Minibinder replacements against a Bacillales DUF4288 protein

The target was a DUF4288 domain-containing protein from Bacillales, possibly a single domain of it.

Target sequence: MFALKLLFASTVNGTCMIFEERIIMVQASNPKQAEQMVKLYFVADSYENANGEQNIVTLEAVLDCFEVVDQLPAMHLVEVYSRYLIYDEPTTVEQVIKYYKLNA

Starting minibinder sequence: GEVDIRILIMYEKDGKEYPYGIIPYYPGGVNLLVRILEMNLKEEPDPVTIEIVVKGEPDEEELEELEEIEEAIEEVLEKLEERRQ

Predicted starting complex, target first:
């Protein structure tokens, strides 16, 4: 079983200031298969709010992957961690990823 | 009953506490919890506190697991504090 750390972006009316980190458990044979499964499962989700603003949530990156060998119940596409990253100004995925590299 | 256990990570900014992250806890998952905490907190510059939120009535086995969770969290926080020196 694998745990994948994923980065999602929330774009409101073309502006991206909110990101979400999630760690998702995936039942897969190897890390590459796990990444393929999450990319197929987490399709872009788009809706229009009451103010006519379009909100789009997209999976932007697989930040990390590790194998979980612990004796746990079967957990497929189950979230085990979440965190919002909220910025005061429009921010790109590349900028968020650079922050991770600088803090590694 | 069913007991719902969540681990809330809170951070301090400008004298206020804010939700940082949420870990839904699954039975037998203390080692997974420790790995998640270590991976996501090792580079955090601001102070964090960790709260355990329990919904429902835990039985004796669940209370023992909650004690194990609390001890594991304290050990992680002590280890992280040492690394910041």
């Amino acid at each position: 079983m694998f745990a994948l750390k994923l980065l999602f972006a929330s774009t409101v009316n073309g502006t991206c200031m909110i990101f979400e980190e999630r760690i998702i458990m995936v039942q897969a044979s190897n890390p590459k298969q796990a990444e393929q499964m999450v990319k197929l499962y987490f399709v872009a989700d788009s809706y229009e709010n009451a103010n006519g603003e379009q909100n789009i949530v997209t999976l932007e990156a697989v930040l990390d992957c590790f194998e979980v060998v612990d004796q746990l119940p079967a957990m497929h596409l189950v979230e085990v961690y979440s965190r919002y990253l909220i910025y005061d100004e429009p921010t790109t995925v590349e900028q968020v990823i650079k922050y991770y590299k600088l803090n590694a | 009953g069913e007991v719902d256990i969540r681990i809330l990570i809170m951070y301090e900014k400008d004298g206020k506490e804010y939700p940082y992250g949420i870990i839904p806890y699954y039975p037998g998952g203390v080692n997974l919890l420790v790995r998640i905490l270590e991976m996501n907190l090792k580079e955090e510059p601001d102070p964090v506190t960790i709260e355990i939120v329990v919904k429902g009535e835990p039985d004796e086995e669940e209370l023992e697991e909650l004690e194990e969770i609390e001890e594991a969290i304290e050990e992680v926080l002590e280890k992280l504090e040492e690394r910041r020196q």

All structures and binding outcomes here came from computed predictions, and none was measured.

The first mutant carried L32->R, in the binder's first helix, and was predicted to bind far more weakly than the starting design. L32 had packed against the target's M25, F66 and L72, whereas the arginine mutant had no reliable binding pose. A charged side chain was probably a poor match for that hydrophobic patch.

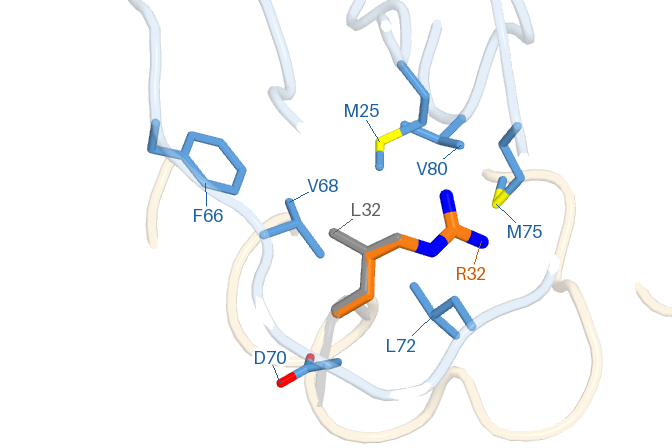
L32->R laid onto the earlier design's pose near target M25, F66 and L72, with the old side chain gray, the new one orange and target residues blue. Here and below, any dashes link polar atoms that lie close in one sampled model; the discussion ignores those that don't recur across predictions.

With P24->A + L32->M + I36->Y, the binder's modelled hold on the target was much weaker. P24, in the second strand, had rested on target V80, while I36, a helical turn beyond L32, had lain against target I23, V80 and Y81. The mutant could not be placed with confidence. Tyrosine may have been too bulky at position 36, although any of the three replacements could have contributed.

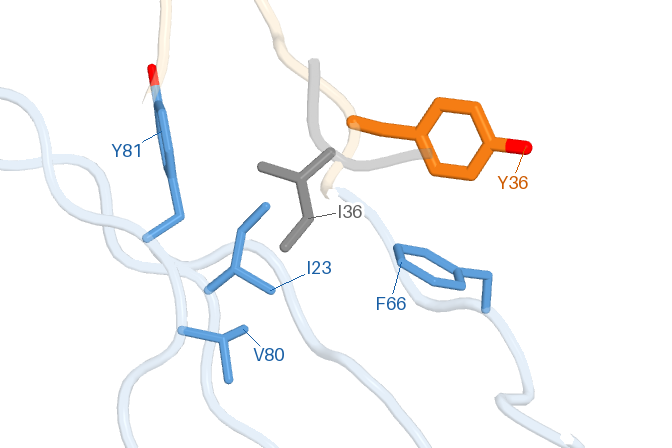
I36->Y laid onto the earlier design's pose, with target I23, F66, V80 and Y81.

The predicted effect of P24->Y alone was a large drop in binding. Proline's compact ring had fitted against target V80, and with tyrosine no dependable complex emerged. A large aromatic ring may have crowded the place where the binder's strand ran alongside the target's.

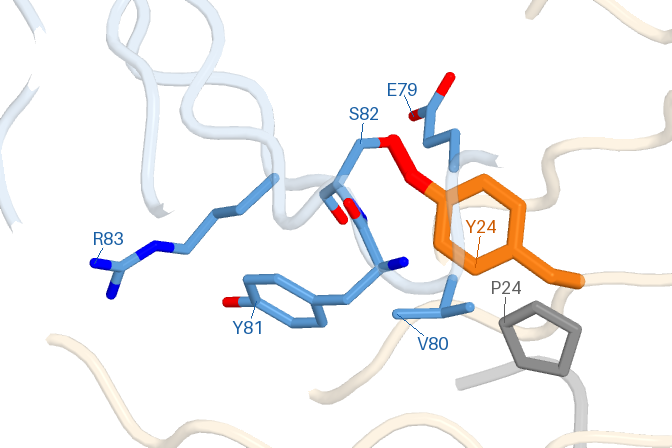
P24->Y beside target E79, V80 and Y81.

With I36->T included, the binder was expected to fall far short of the starting design. Threonine kept isoleucine's branched shape but was smaller and brought a hydroxyl toward target I23, V80 and Y81. No convincing pose remained, which suggested that this spot needed a substantial nonpolar side chain.

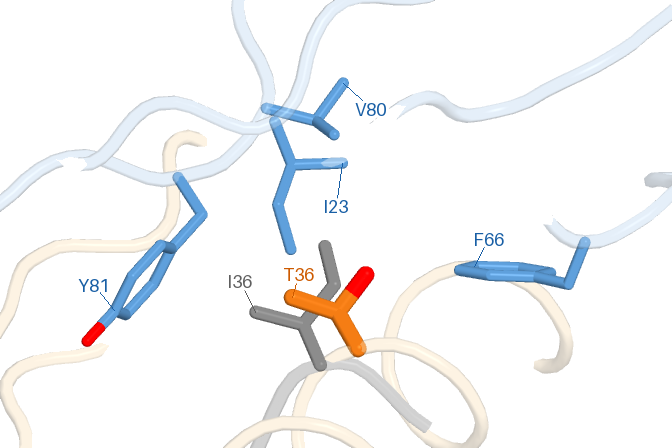
I36->T with target I23, F66, V80 and Y81.

The G21->D + I22->F + L32->Q mutant sharply reduced predicted binding. In the second strand, G21 had only grazed target S82 and R83, while I22 had shared a backbone hydrogen bond with S82. The mutant added bulk at both positions and put a polar amide in place of the helix's L32. Its position on the target was uncertain, and the strand and helix effects could not be separated.

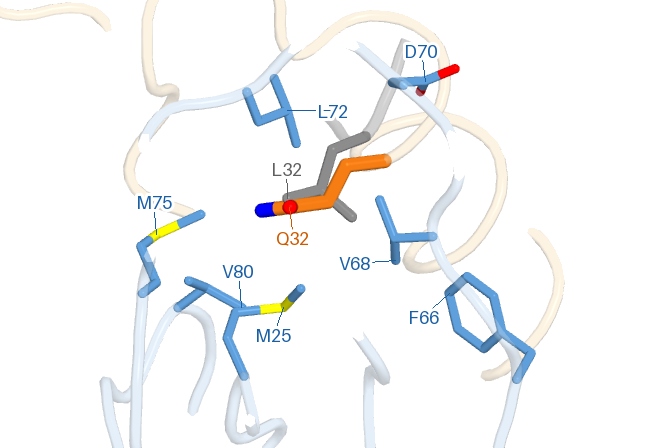
L32->Q among target M25, F66, L72 and V80.

In the Y20->H + I23->P + E43->R mutant, the computed grip on the target was far weaker. The binder's strand residues Y20 and I23 had leaned on target R83 and Y81, respectively, and E43, in the loop after the first helix, on target N103. No trustworthy pose was found. Proline lacks a backbone NH and may have distorted the strand, but the smaller ring at 20 and the reversed charge at 43 were also possible causes.

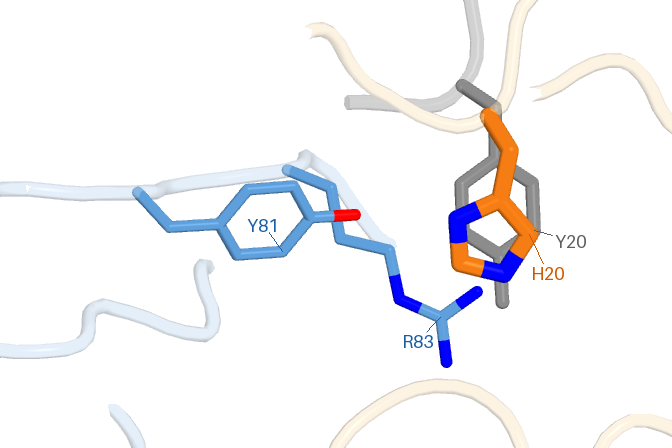
Y20->H next to target Y81 and R83.

Taken alone, L32->Q was predicted to weaken binding greatly. Glutamine was close to leucine in size and had no charge, yet the mutant failed to settle on the target. Polarity therefore seemed enough to disrupt the packing on target M25, F66 and L72. This replacement could also have accounted for the loss in the earlier triple mutant that contained it.

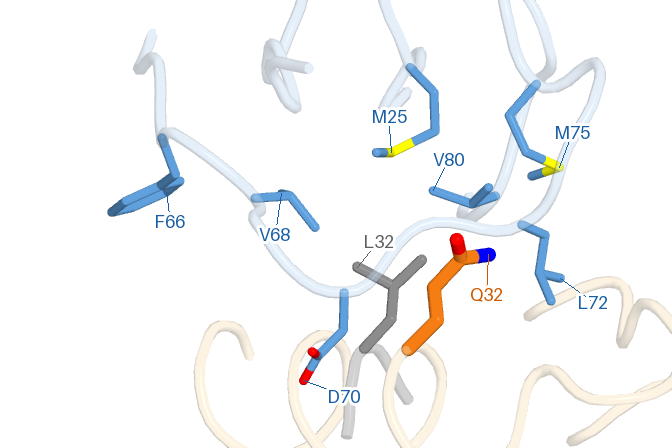
L32->Q on its own, with target M25, F66, L72 and V80.

Carrying I22->A + N31->S + N40->I, the binder was expected to underperform the starting design. A22 kept the backbone hydrogen bond to target S82, which did not require an isoleucine side chain. In the first helix, S31 brushed target Q71 and L72 where N31 had brushed D70, and I40 still touched target Y81 but could not make asparagine's hydrogen bond to K5. The binder's Y26 also came away from target V80, and its I36 from Y81, so looser packing may have contributed.

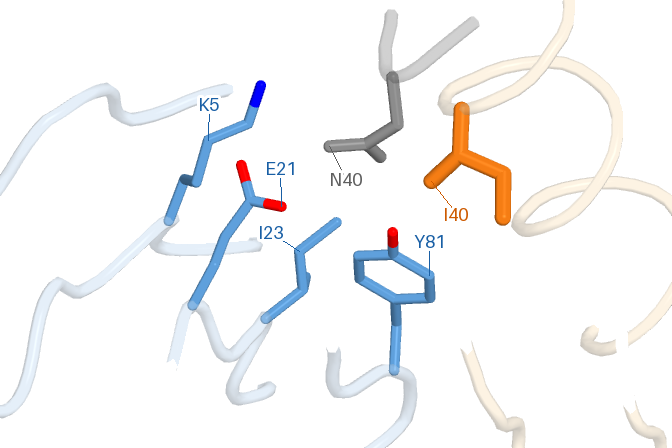
N40->I near target K5, I23 and Y81.

Y20->R did essentially nothing to predicted binding, and the starting design remained the best design so far. Like tyrosine, the arginine lay against target R83. It added a hydrogen bond to target Y81 and another, involving backbone, to R83, but it also brought two positive charges close together. The new bonds and the repulsion may have roughly cancelled.

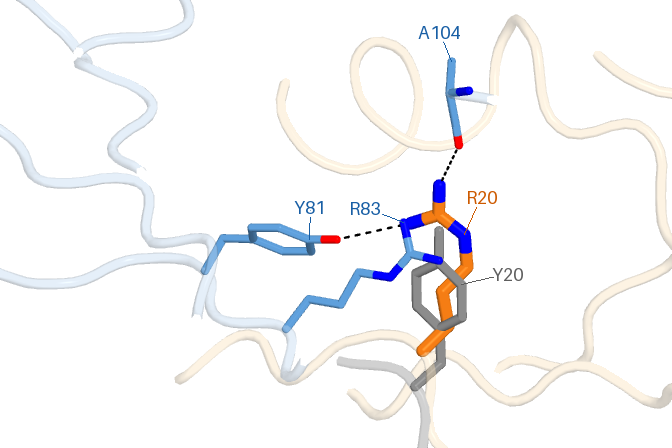
Y20->R with target Y81, R83 and A104.

For I23->V + I36->V + E43->D, the modelled hold on the target was weaker. Each replacement shortened a side chain by one carbon. The binder's V23 hardly reached target Y81, and V36 kept target I23 and Y81 but lost V80. In the loop, D43 still touched target N103 and also reached A104. Thinner hydrophobic packing from the two valines was a plausible cause, though neither was tested alone.

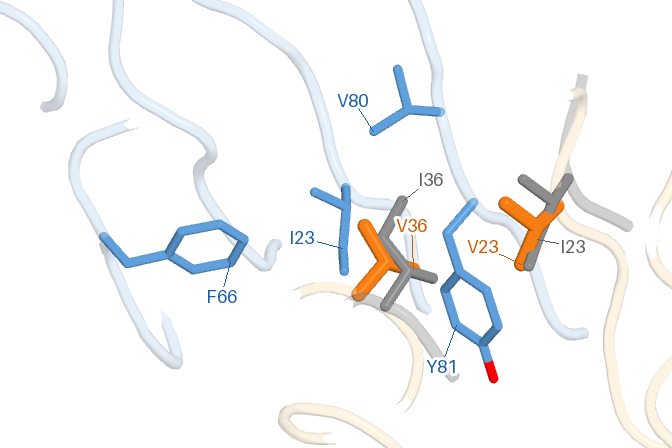
Binder I36->V and I23->V facing target I23, F66, V80 and Y81.

The expected effect of Y20->F + I22->L + N40->S was weaker binding. The replacements removed a hydroxyl near target R83, changed the branching of the strand residue paired with S82, and shortened the helix residue that had reached K5 and Y81. The resulting pose was too uncertain to show which of those contacts had suffered.

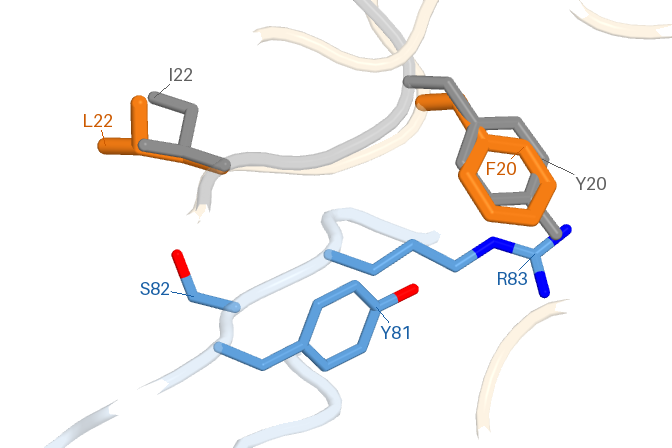
Y20->F and I22->L alongside target Y81, S82 and R83.

With E68->A, the binder was predicted to outbind the starting design, and this mutant became the best design so far. Position 68, in the second helix, made no lasting target contact as either residue. Elsewhere, the binder's Y11 gained a hydrogen bond to target Y81 and packing against R83, and L32 reached target M75. Alanine favors helices and may have steadied this glutamate-rich one, but the contacts gave no direct explanation for the gain.

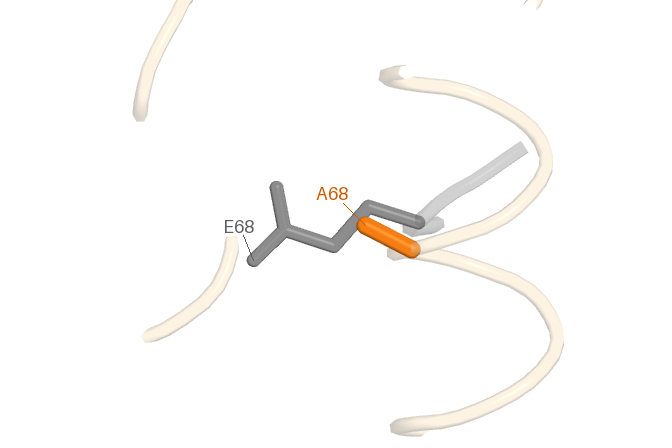
E68->A, with no target residue close enough to be drawn.

Added to that design, V30->I + N40->T + P45->D reduced predicted binding. I30, in the first helix, made only glancing contact with target D70. T40 stayed on target Y81 without the hydrogen bond to K5, and the loop residue D45 gave up proline's packing on target N103 and A104. The recent contacts of Y11, and that of L32 with M75, disappeared, although binder Y20 now packed on target R83 and I36 on target I23. Losing the rigid proline may have loosened the loop, but its share of the loss was unknown.

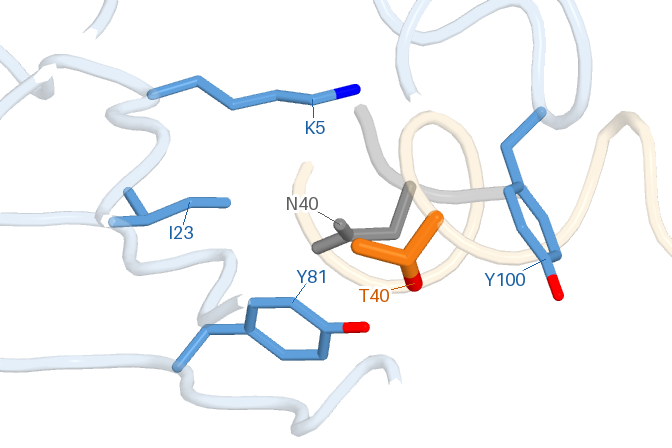
N40->T with target K5, I23, Y81 and Y100.

In the Y20->F + V30->I + N40->T mutant, the computed hold was weaker than in the best design so far. F20 packed on target R83, which tyrosine had only skimmed in that design, and I30 found no steady partner. T40 again kept Y81 and lost K5. The hydrogen bond from binder Y11 to target Y81 also went, as did a salt bridge from binder K42 to target D64. The added packing apparently did not make up for these polar contacts.

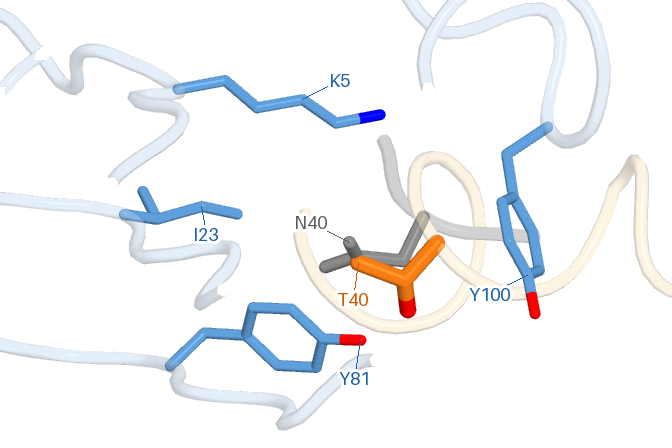
N40->T near target K5 and Y81.

The predicted effect of Y20->F + P24->K + N40->T was stronger binding, and this became the best design so far, with E68->A retained. F20 and T40 behaved as in the preceding mutant. K24 kept the packing on target V80 and added a backbone hydrogen bond to it, extending the strand pairing; lysine has the backbone NH that proline lacks. Binder V30 and N31 gained hydrogen bonds involving backbone with target D70, and I36 packed on target I23, while Y11 lost its contacts and L32 left target L72.

The comparison with the preceding mutant pointed to P24->K, though the two also differed at position 30. Merely removing proline seemed insufficient, since tyrosine had fared so poorly there and the alanine-containing mutant had too. Lysine's slender, flexible chain may have allowed the backbone bond without crowding V80. The gain also indicated that the hydrogen bond from position 40 to target K5 was dispensable in this setting.

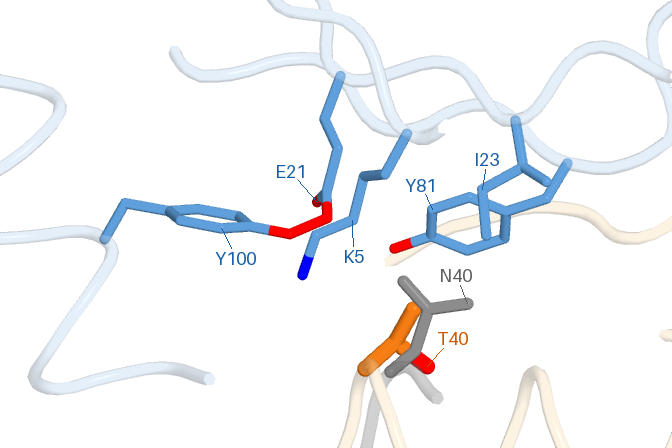
N40->T with target K5, E21, I23 and Y81.

With L8->P + V30->I + D46->F added, the binder was expected to outbind the best design so far, and all three replacements were carried forward. Neither position 8, in the first strand, nor position 46, in a loop, had steady target contact before or after. I30 lost valine's backbone-mediated bond to target D70 and only grazed it, while neighboring N31 gained a further hydrogen bond to D70. The helix may have been seated slightly differently, but the contacts explained little, and V30->I had also appeared in two mutants predicted to bind more weakly.

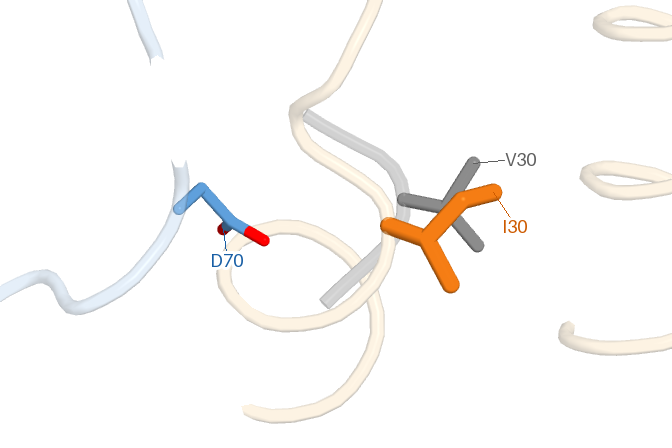
V30->I beside target D70.

E44->R left predicted binding essentially unchanged and was not kept. This loop residue had lightly touched target R83 as glutamate and lightly touched N103 as arginine. Its place at the fringe of the interface probably explained why reversing the charge mattered so little.

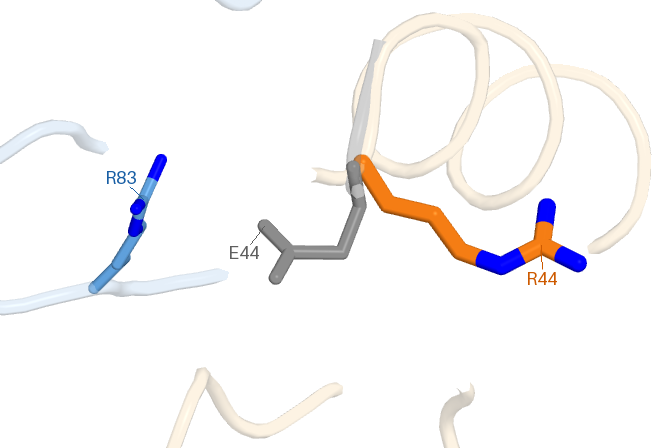
E44->R with target R83.

In the R35->T + M39->V + K42->R mutant, the modelled hold on the target was far weaker. All three positions lay in the first helix. R35 had rested on target F66, M39 had stretched across K5, D64 and F66, and K42 had just reached A104. No credible pose was obtained. The short, branched threonine and valine may have left F66 uncovered and also suit helices poorly, though no single replacement could be blamed.

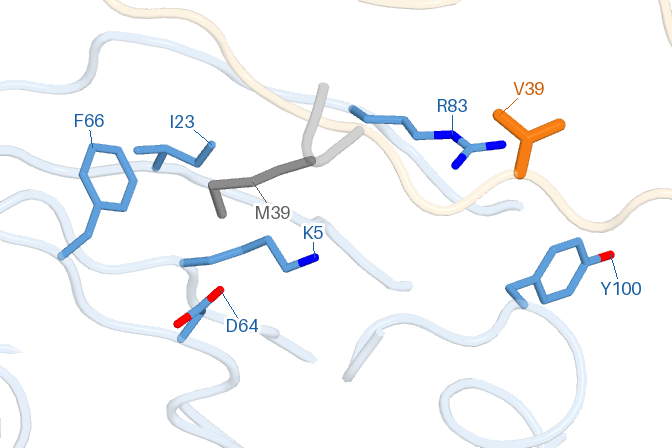
M39->V laid onto the earlier design's pose, with target K5, D64 and F66.

On the best design so far, L32->Q was predicted to cause a large loss of binding, as it had on the starting design. This time a pose remained to compare. Leucine had packed on target M25, F66, V68 and V80, whereas glutamine kept only M25 and the backbone-mediated hydrogen bond to D70. Binder I36 also lost target V80. The improvements elsewhere apparently could not compensate for a polar side chain in this patch.

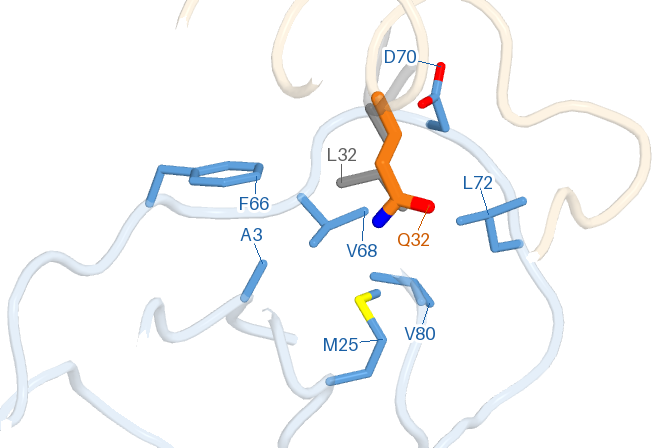
L32->Q with target M25, F66, V68, D70 and V80.

The best design overall carried L8->P + Y20->F + P24->K + V30->I + N40->T + D46->F + E68->A. It was predicted to bind far better than the starting design, with a confidently modelled interface.

Final sequence: GEVDIRIPIMYEKDGKEYPFGIIKYYPGGINLLVRILEMTLKEEPFPVTIEIVVKGEPDEEELEELEAIEEAIEEVLEKLEERRQ

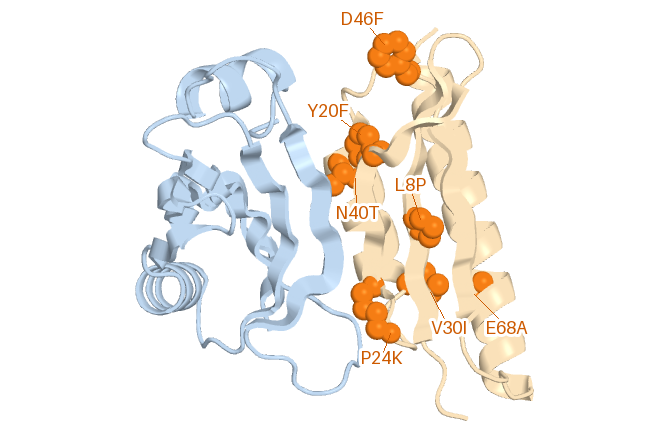
The whole final complex, with the target pale blue, the binder pale orange and the side chains that differ from the start as orange spheres.

The predictions favored a binder that paired a strand with the target's V80 to S82 stretch and covered the adjacent hydrophobic surface with a helix. In the helix, the clearest preferences were leucine at 32, against target M25, F66, V68 and V80, and isoleucine at 36, against target I23, V80 and Y81. The long side chains of R35 and M39 covered target F66, although they were only tested together. In the strand, the favored arrangement had backbone hydrogen bonds from positions 22 and 24 to target S82 and V80, a flexible lysine at 24, and the binder's I23 on target Y81, with the loop residue Y26 spanning target M75, V78 and V80.

Around that core, the best design placed binder N31 on target D70, F20 on R83 and T40 on Y81, with a salt bridge from binder E43 to target K101. Positions 20 and 44 tolerated arginine without a predicted gain, and alanine at 68 helped from outside the interface. The predictions argued most clearly against polar or charged side chains at 32, threonine at 36 and a bulky aromatic ring at 24, and more tentatively against shortening the side chains at 23, 35, 36 and 39.